# Minibinder mutations against an RND efflux pump membrane fusion protein

The target was a bacterial RND efflux pump membrane fusion protein barrel-sandwich domain-containing protein.

Target sequence: MLSAGPSLRADELLMAQAEAKAYRAAWLELQRRDEILGIAALSNDVRNSHDQIARLSGELIRAERFAKELAEQTKIVLDAAANWAGEPIPAKKAAARAEFESAKRALSELAKNNQPRSLARGLTDAQVVAVDRDQQALVLNLGRSQGAKEGMPFRILRGDKVLGTCRLLEVRELISAGLPEQLNDGVQIQVGDRVSVLAQK

Starting binder sequence: SLKEILKEVYKVLREIRAGNKEAAKIELPRLGKAMKKGKLDEYEGYKVAFAALKMLDYLLENEDDVSEEELEEKFKKVMEEIEENS

Co-folded model of the target and the binder:
Amino acid sequence: MLSAGPSLRADELLMAQAEAKAYRAAWLELQRRDEILGIAALSNDVRNSHDQIARLSGELIRAERFAKELAEQTKIVLDAAANWAGEPIPAKKAAARAEFESAKRALSELAKNNQPRSLARGLTDAQVVAVDRDQQALVLNLGRSQGAKEGMPFRILRGDKVLGTCRLLEVRELISAGLPEQLNDGVQIQVGDRVSVLAQK
Amino acid sequence: SLKEILKEVYKVLREIRAGNKEAAKIELPRLGKAMKKGKLDEYEGYKVAFAALKMLDYLLENEDDVSEEELEEKFKKVMEEIEENS
Repeated sequence: MLSAGPSLRADELLMAQAEAKAYRAAWLELQRRDEILGIAALSNDVRNSHDQIARLSGELIRAERFAKELAEQTKIVLDAAANWAGEPIPAKKAAARAEFESAKRALSELAKNNQPRSLARGLTDAQVVAVDRDQQALVLNLGRSQGAKEGMPFRILRGDKVLGTCRLLEVRELISAGLPEQLNDGVQIQVGDRVSVLAQK
Repeated sequence: SLKEILKEVYKVLREIRAGNKEAAKIELPRLGKAMKKGKLDEYEGYKVAFAALKMLDYLLENEDDVSEEELEEKFKKVMEEIEENS
């Protein structure tokens, strides 16, 4: 009988780390743009940028705390593994293995709760996480790891309403930057707007 | 540093493979000290957990059938994977 499969994949932890790095980069870029552009005079974009900085700052702090908790829980798992591996009495070894598996499961549960919420499941469900009002550039929470490529066109959505389209200019591992190509009259793209890939024409 | 922390993880894993509970228990406080001294950031915690989980899964899959040489080889592969994903 095969053992129960692992409830946590270690590559998921590396993906969560990469997402935390992506959020830090986006936060720093927004903060730098606010400082450089003197955005105090740009009322709506300043308010949206400050709200996004606050959200990203909170997620970064949470990720750092969870990363430290992961390290401490890992030490607990290693301790339980040592108890299991070093137990000479077969009946006690079976009990120690059960405790080790329980500790390993606890680490898995901690990592699941520590995983950043994914705002995207691929090219069809991504969101705008930052907007550069002066250049109308958009930062999206999808990147090369999700199949995004430079030049890909996306539809921009708010609820059920199509707001326009954009095209990616720069793609990083977990985030990308794009420019709107067509926007409906009077529309301003906001953080939280959704994007979905278009079939290329 | 992350490198120092991962060295201490490997020392604990080596004693776990050998079934040497007492030696493993001696190394665990050293790992804890290295973690505190390293002032872990968000990425280092994930990497430590990743390394430990991959190695423990390997030990579980091969129950008491891993040589010290095989353990070291697997750890090197895990370290390469960590660097590749950095």

All structures and binding changes described here were predicted by a computational model rather than measured.

## Helices 1 and 2 and their surroundings

The first mutant changed binder methionine 35 to threonine and aspartate 41 to tryptophan. Computed binding went down. Met35, on helix 2, had rested against target Ala71, while Asp41, in a loop, had grazed target Ala67. The mutant could not be placed reliably, and either mutation might have been responsible.

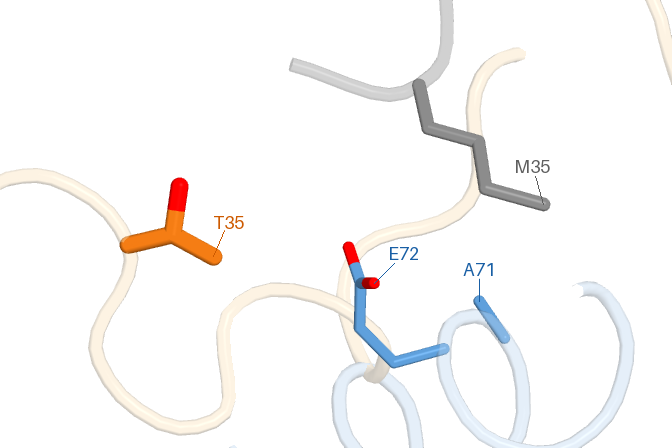
Methionine 35 to threonine, overlaid on the parent pose, with the old side chain gray, the new orange, and target Ala71 and Glu72 blue. Throughout, dashed lines are the polar contacts of just the one model drawn; the description keeps to bonds found in a majority of the models.

Changing binder valine 12 to phenylalanine made the design far less likely to bind, by the model. Val12, on helix 1, had met target Leu78. No dependable pose emerged, perhaps because an aromatic ring was too bulky for this nonpolar contact.

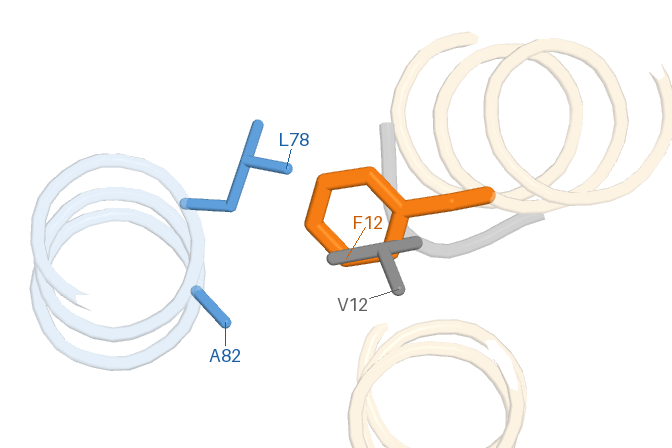
Valine 12 to phenylalanine, beside target Leu78 and Ala82.

Next came binder methionine 35 to tyrosine, and computed binding fell sharply. The mutant's placement was uncertain, but a rigid ring probably fitted less easily against target Ala71 than flexible methionine had.

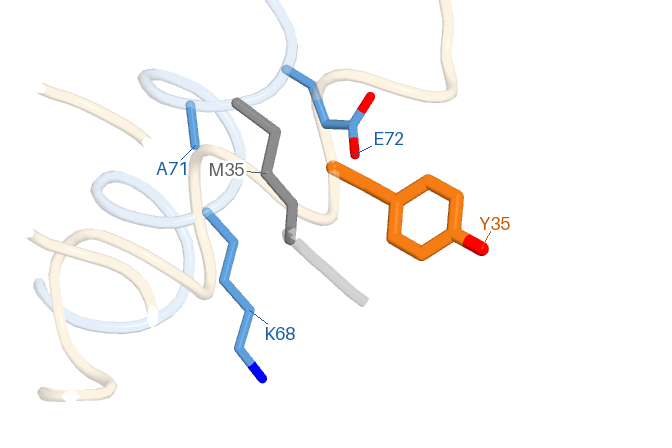
Methionine 35 to tyrosine, overlaid on the parent pose near target Lys68, Ala71 and Glu72.

Binder glycine 19 to alanine was paired with leucine 28 to phenylalanine. The model rated binding far less likely. Loop residue Gly19 had brushed target Ala85 and Gly86, and Leu28, on helix 2, had lain against target Asp79. Loop strain or crowding was plausible, but no reliable structure distinguished them.

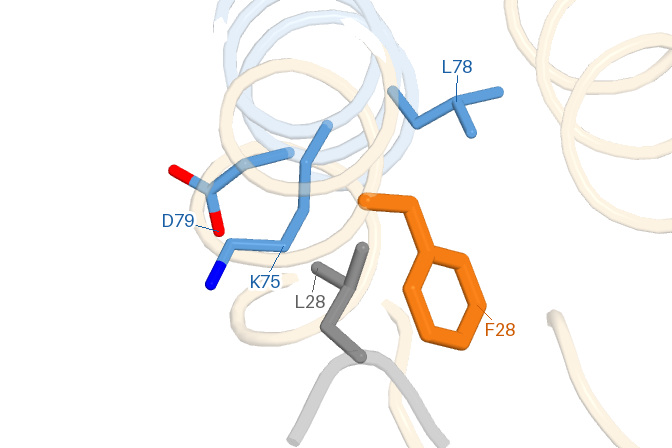
Leucine 28 to phenylalanine, overlaid on the parent pose near target Lys75, Leu78 and Asp79.

Binder isoleucine 16 to valine was paired with leucine 56 to alanine. Computed binding went up greatly, and this mutant became the parent sequence. On helix 1, Val16 kept isoleucine's contacts with target Ala81 and Ala82 but gave up Leu78. On helix 3, position 56 exchanged target Leu78 for Phe100 and Lys104. Binder Glu42 also escaped the like charge of target Glu64. The smaller side chains may have let the helices settle differently, although neither mutation was tested alone.

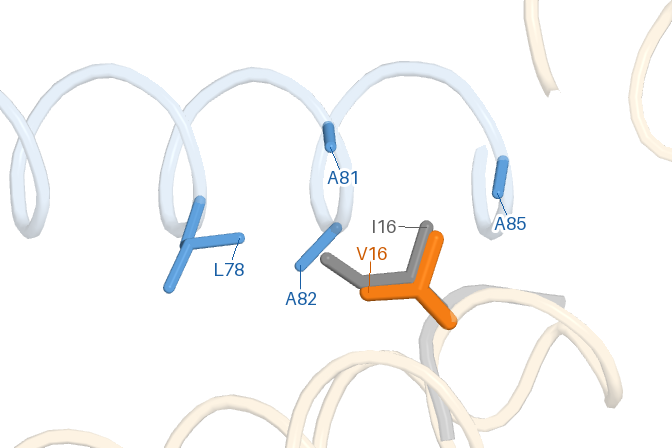
Isoleucine 16 to valine, with the earlier binder overlaid on the new pose near target Leu78, Ala81 and Ala82.

Binder methionine 35 to tyrosine was then tried in the new parent sequence. Computed binding again dropped steeply. Met35 had touched target Ala71 and Lys75, whereas Tyr35 yielded no trustworthy pose. The same result in both backgrounds suggested a local mismatch with the ring.

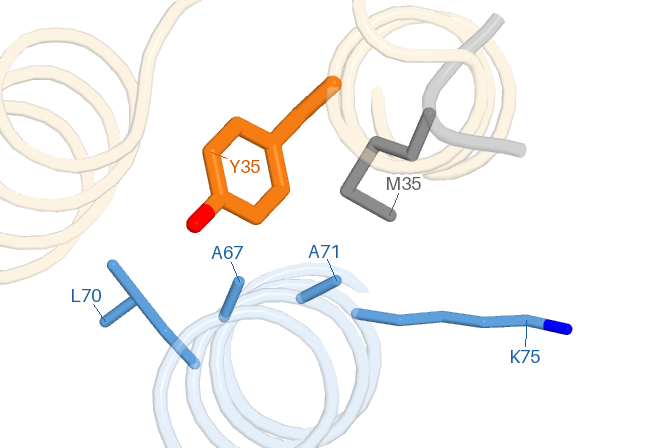
Methionine 35 to tyrosine, beside target Ala67, Leu70, Ala71 and Lys75.

## Helix 3 and the preceding loop

Mutating binder tyrosine 46 to aspartate made predicted binding far less likely. The ring had lain against target Ala111 and Pro116, and the mutant found no convincing placement. A short, charged side chain probably could not cover that nonpolar surface.

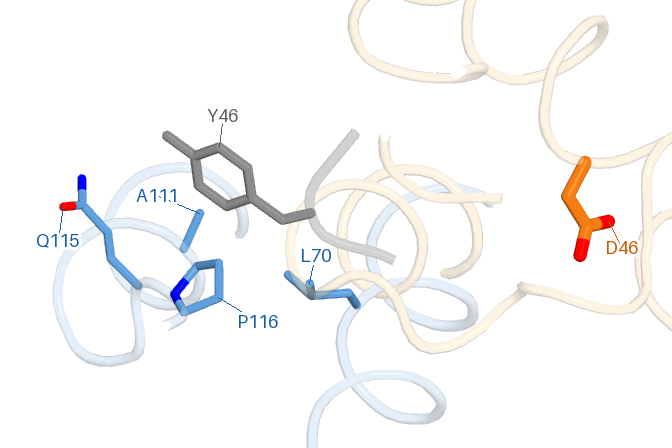
Tyrosine 46 to aspartate, overlaid on the parent pose near target Ala111 and Pro116.

Mutating binder tyrosine 46 to lysine raised computed binding, and the mutation joined the parent sequence. In place of the contacts with target Ala111 and Pro116, Lys46 leaned on target Phe66 and hydrogen-bonded to the backbone of target Asn113. Elsewhere, binder Glu63 gained a salt bridge to target Arg97. Like tyrosine, lysine has a nonpolar stretch ending in a polar tip, and it may have supplied the reach that aspartate lacked.

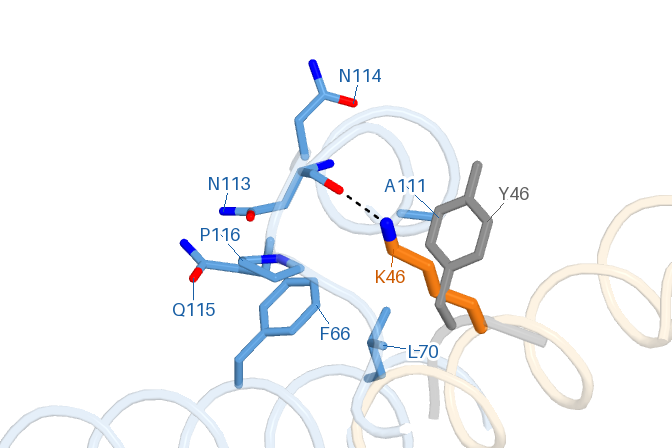
Tyrosine 46 to lysine, among target Phe66, Ala111, Asn113 and Pro116.

With binder leucine 60 changed to glutamine, computed binding stayed about level, and the parent sequence was kept. Gln60 preserved packing against target Trp84, Arg97 and Phe100, and replaced packing against Glu101 and Lys104 with hydrogen bonds. These may have offset the losses, which included the backbone hydrogen bond to target Arg97 and binder Leu59's contact with target Trp84.

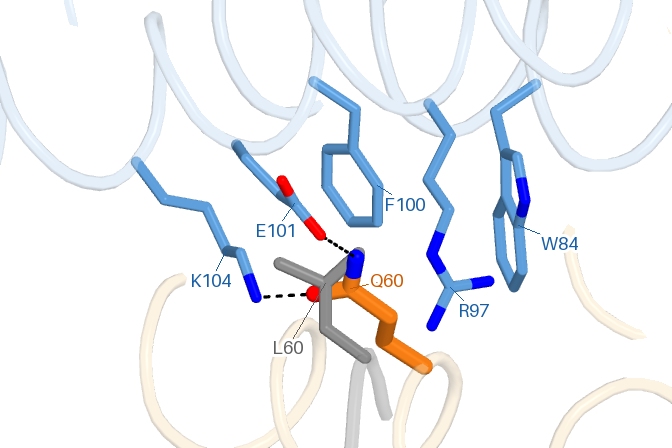
Leucine 60 to glutamine, among target Trp84, Arg97, Phe100, Glu101 and Lys104.

The binder mutation aspartate 41 to asparagine left the design about as likely to bind, by the model, and was not retained. Both residues only skimmed target Ala67, so the charge seemed unimportant. Binder Lys46 lost its hydrogen bond to target Asn113, suggesting that this bond alone did not explain lysine's advantage.

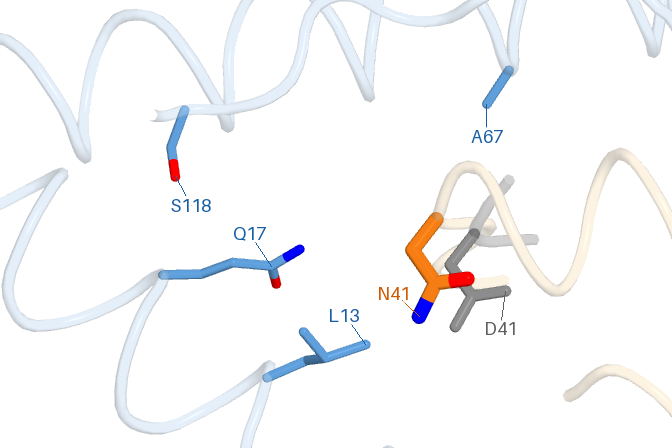
Aspartate 41 to asparagine, near target Leu13, Gln17, Ala67 and Ser118.

## Across the helical face and its rim

Changing binder valine 16 to glutamate sent computed binding far down. Val16 had nestled against target Ala81 and Ala82, and the mutant had no credible pose. Those methyl groups presumably offered a carboxylate nothing in return for shedding its water.

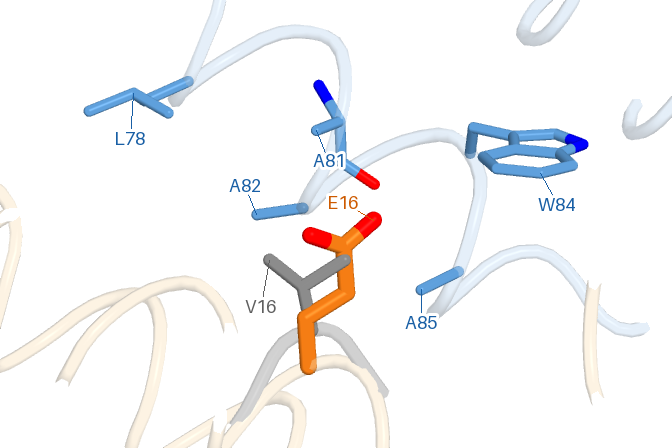
Valine 16 to glutamate, beside target Leu78, Ala81, Ala82 and Trp84.

Another mutant combined binder glutamate 42 to tyrosine with leucine 53 to phenylalanine. By the model, it was far less likely to bind. On helix 3, position 42 still touched target Phe66, but position 53 lost target Leu107 and Ser108, keeping only Lys104. Binder Lys46 also lost target Phe66 and Asn113. The rings may have displaced the helix, though their separate effects were unknown.

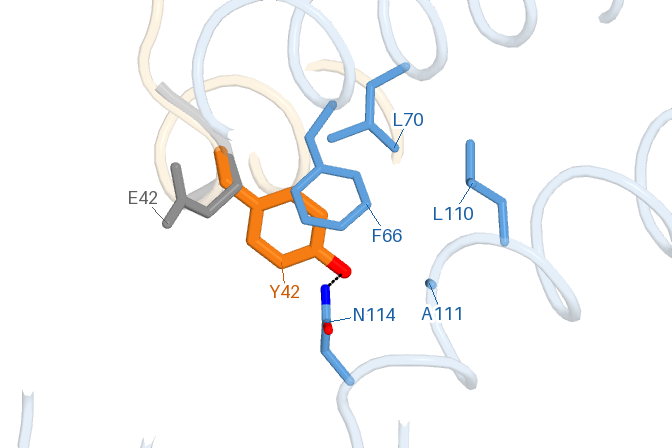
Glutamate 42 to tyrosine, with the earlier binder overlaid on the new pose near target Phe66 and Leu70.

Binder lysine 39 to aspartate, together with aspartate 57 to glutamate, left computed binding essentially unchanged, and neither was carried forward. Loop position 39 made no lasting target contact in either form. Glu57 still lay against target Lys104 but lacked aspartate's salt bridge, which therefore appeared dispensable in this pairing.

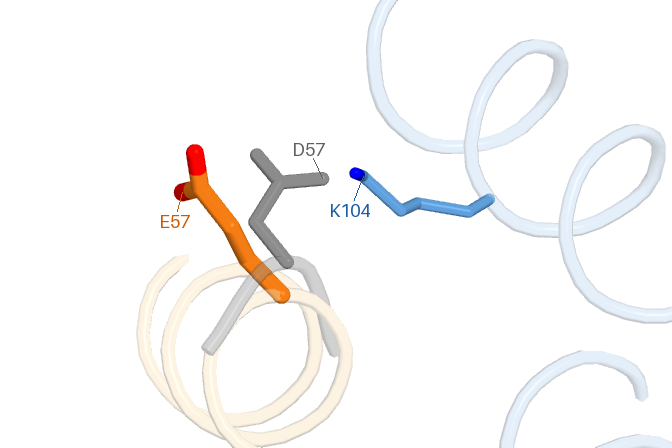
Aspartate 57 to glutamate, beside target Lys104.

When binder leucine 31 was changed to methionine and alanine 52 to glutamate, computed binding fell heavily. Leu31 had lightly touched target Lys75 and Leu78, as Ala52 had target Thr74 and Leu107. Burying a charge at position 52 was a possible cause, but the paired mutations and uncertain pose left this unresolved.

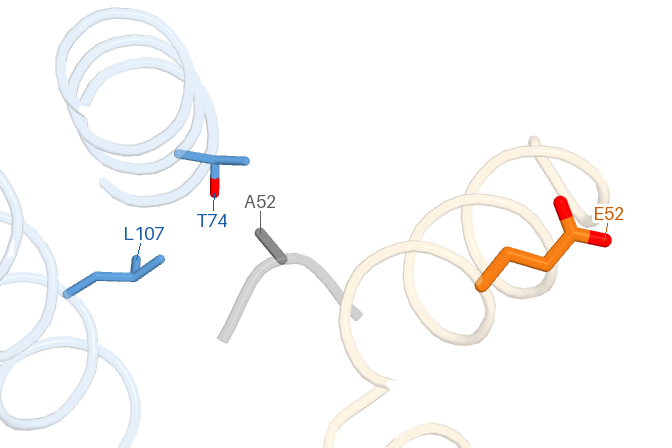
Alanine 52 to glutamate, overlaid on the parent pose near target Thr74 and Leu107.

Binder leucine 53 to valine and alanine 56 to tryptophan together made binding much less likely in the model. Leu53 had spanned target Lys104, Leu107 and Ser108, and Ala56 had sat against target Phe100 and Lys104. No reliable complex emerged. Valine may have been too short, tryptophan too large, or both.

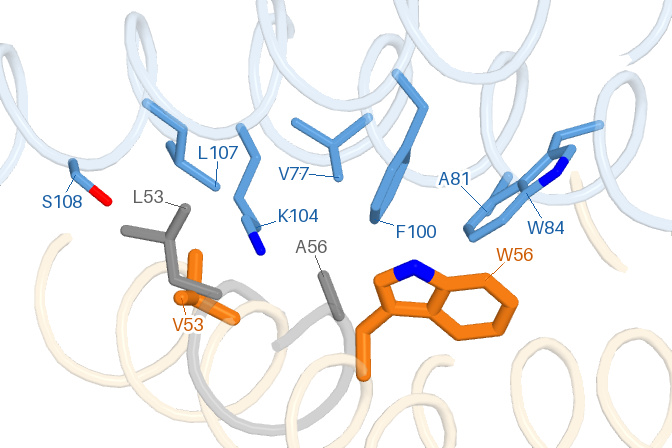
Leucine 53 to valine and alanine 56 to tryptophan, near target Phe100, Lys104, Leu107 and Ser108.

After binder glutamate 63 was changed to glutamine, computed binding held roughly steady, so the parent sequence stood. This loop residue stayed against target Trp84 but lost its salt bridge to target Arg97, implying that the charge pair contributed little.

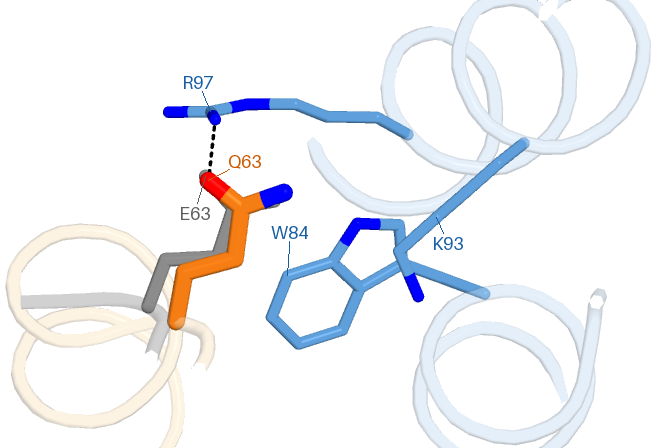
Glutamate 63 to glutamine, near target Trp84, Lys93 and Arg97.

## The whole interface

The best design carried isoleucine 16 to valine, tyrosine 46 to lysine and leucine 56 to alanine. By the model, it was far more likely to bind than the starting binder, and its interface was predicted with confidence.

Final binder sequence: SLKEILKEVYKVLREVRAGNKEAAKIELPRLGKAMKKGKLDEYEGKKVAFAALKMADYLLENEDDVSEEELEEKFKKVMEEIEENS

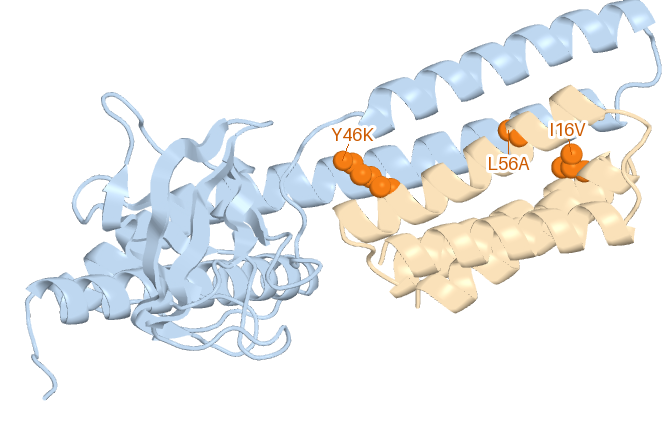
The final complex, with the target pale blue, the binder pale orange, and side chains that differ from the start as orange spheres.

The predictions favored aliphatic side chains along the target helix from Ala71 to Ala82: binder Val12, Leu13 and Leu28 against target Leu78, binder Val16 against target Ala81 and Ala82, and flexible binder Met35 against target Ala71 and Lys75. On binder helix 3, they favored a long lysine at 46 reaching target Phe66, leucine at 53 against target Leu107, and a small alanine at 56 beside target Phe100, whose benefit was seen only together with Val16.

Binder position 60 accepted leucine or glutamine against target Trp84, while the salt bridges from positions 57 and 63 seemed optional. The predictions argued against phenylalanine at binder position 12, tyrosine at 35, and acidic residues at 16 or 46. On the weaker evidence of paired mutations, they also disfavored rings at 28, 53 or 56 and a charge at 52.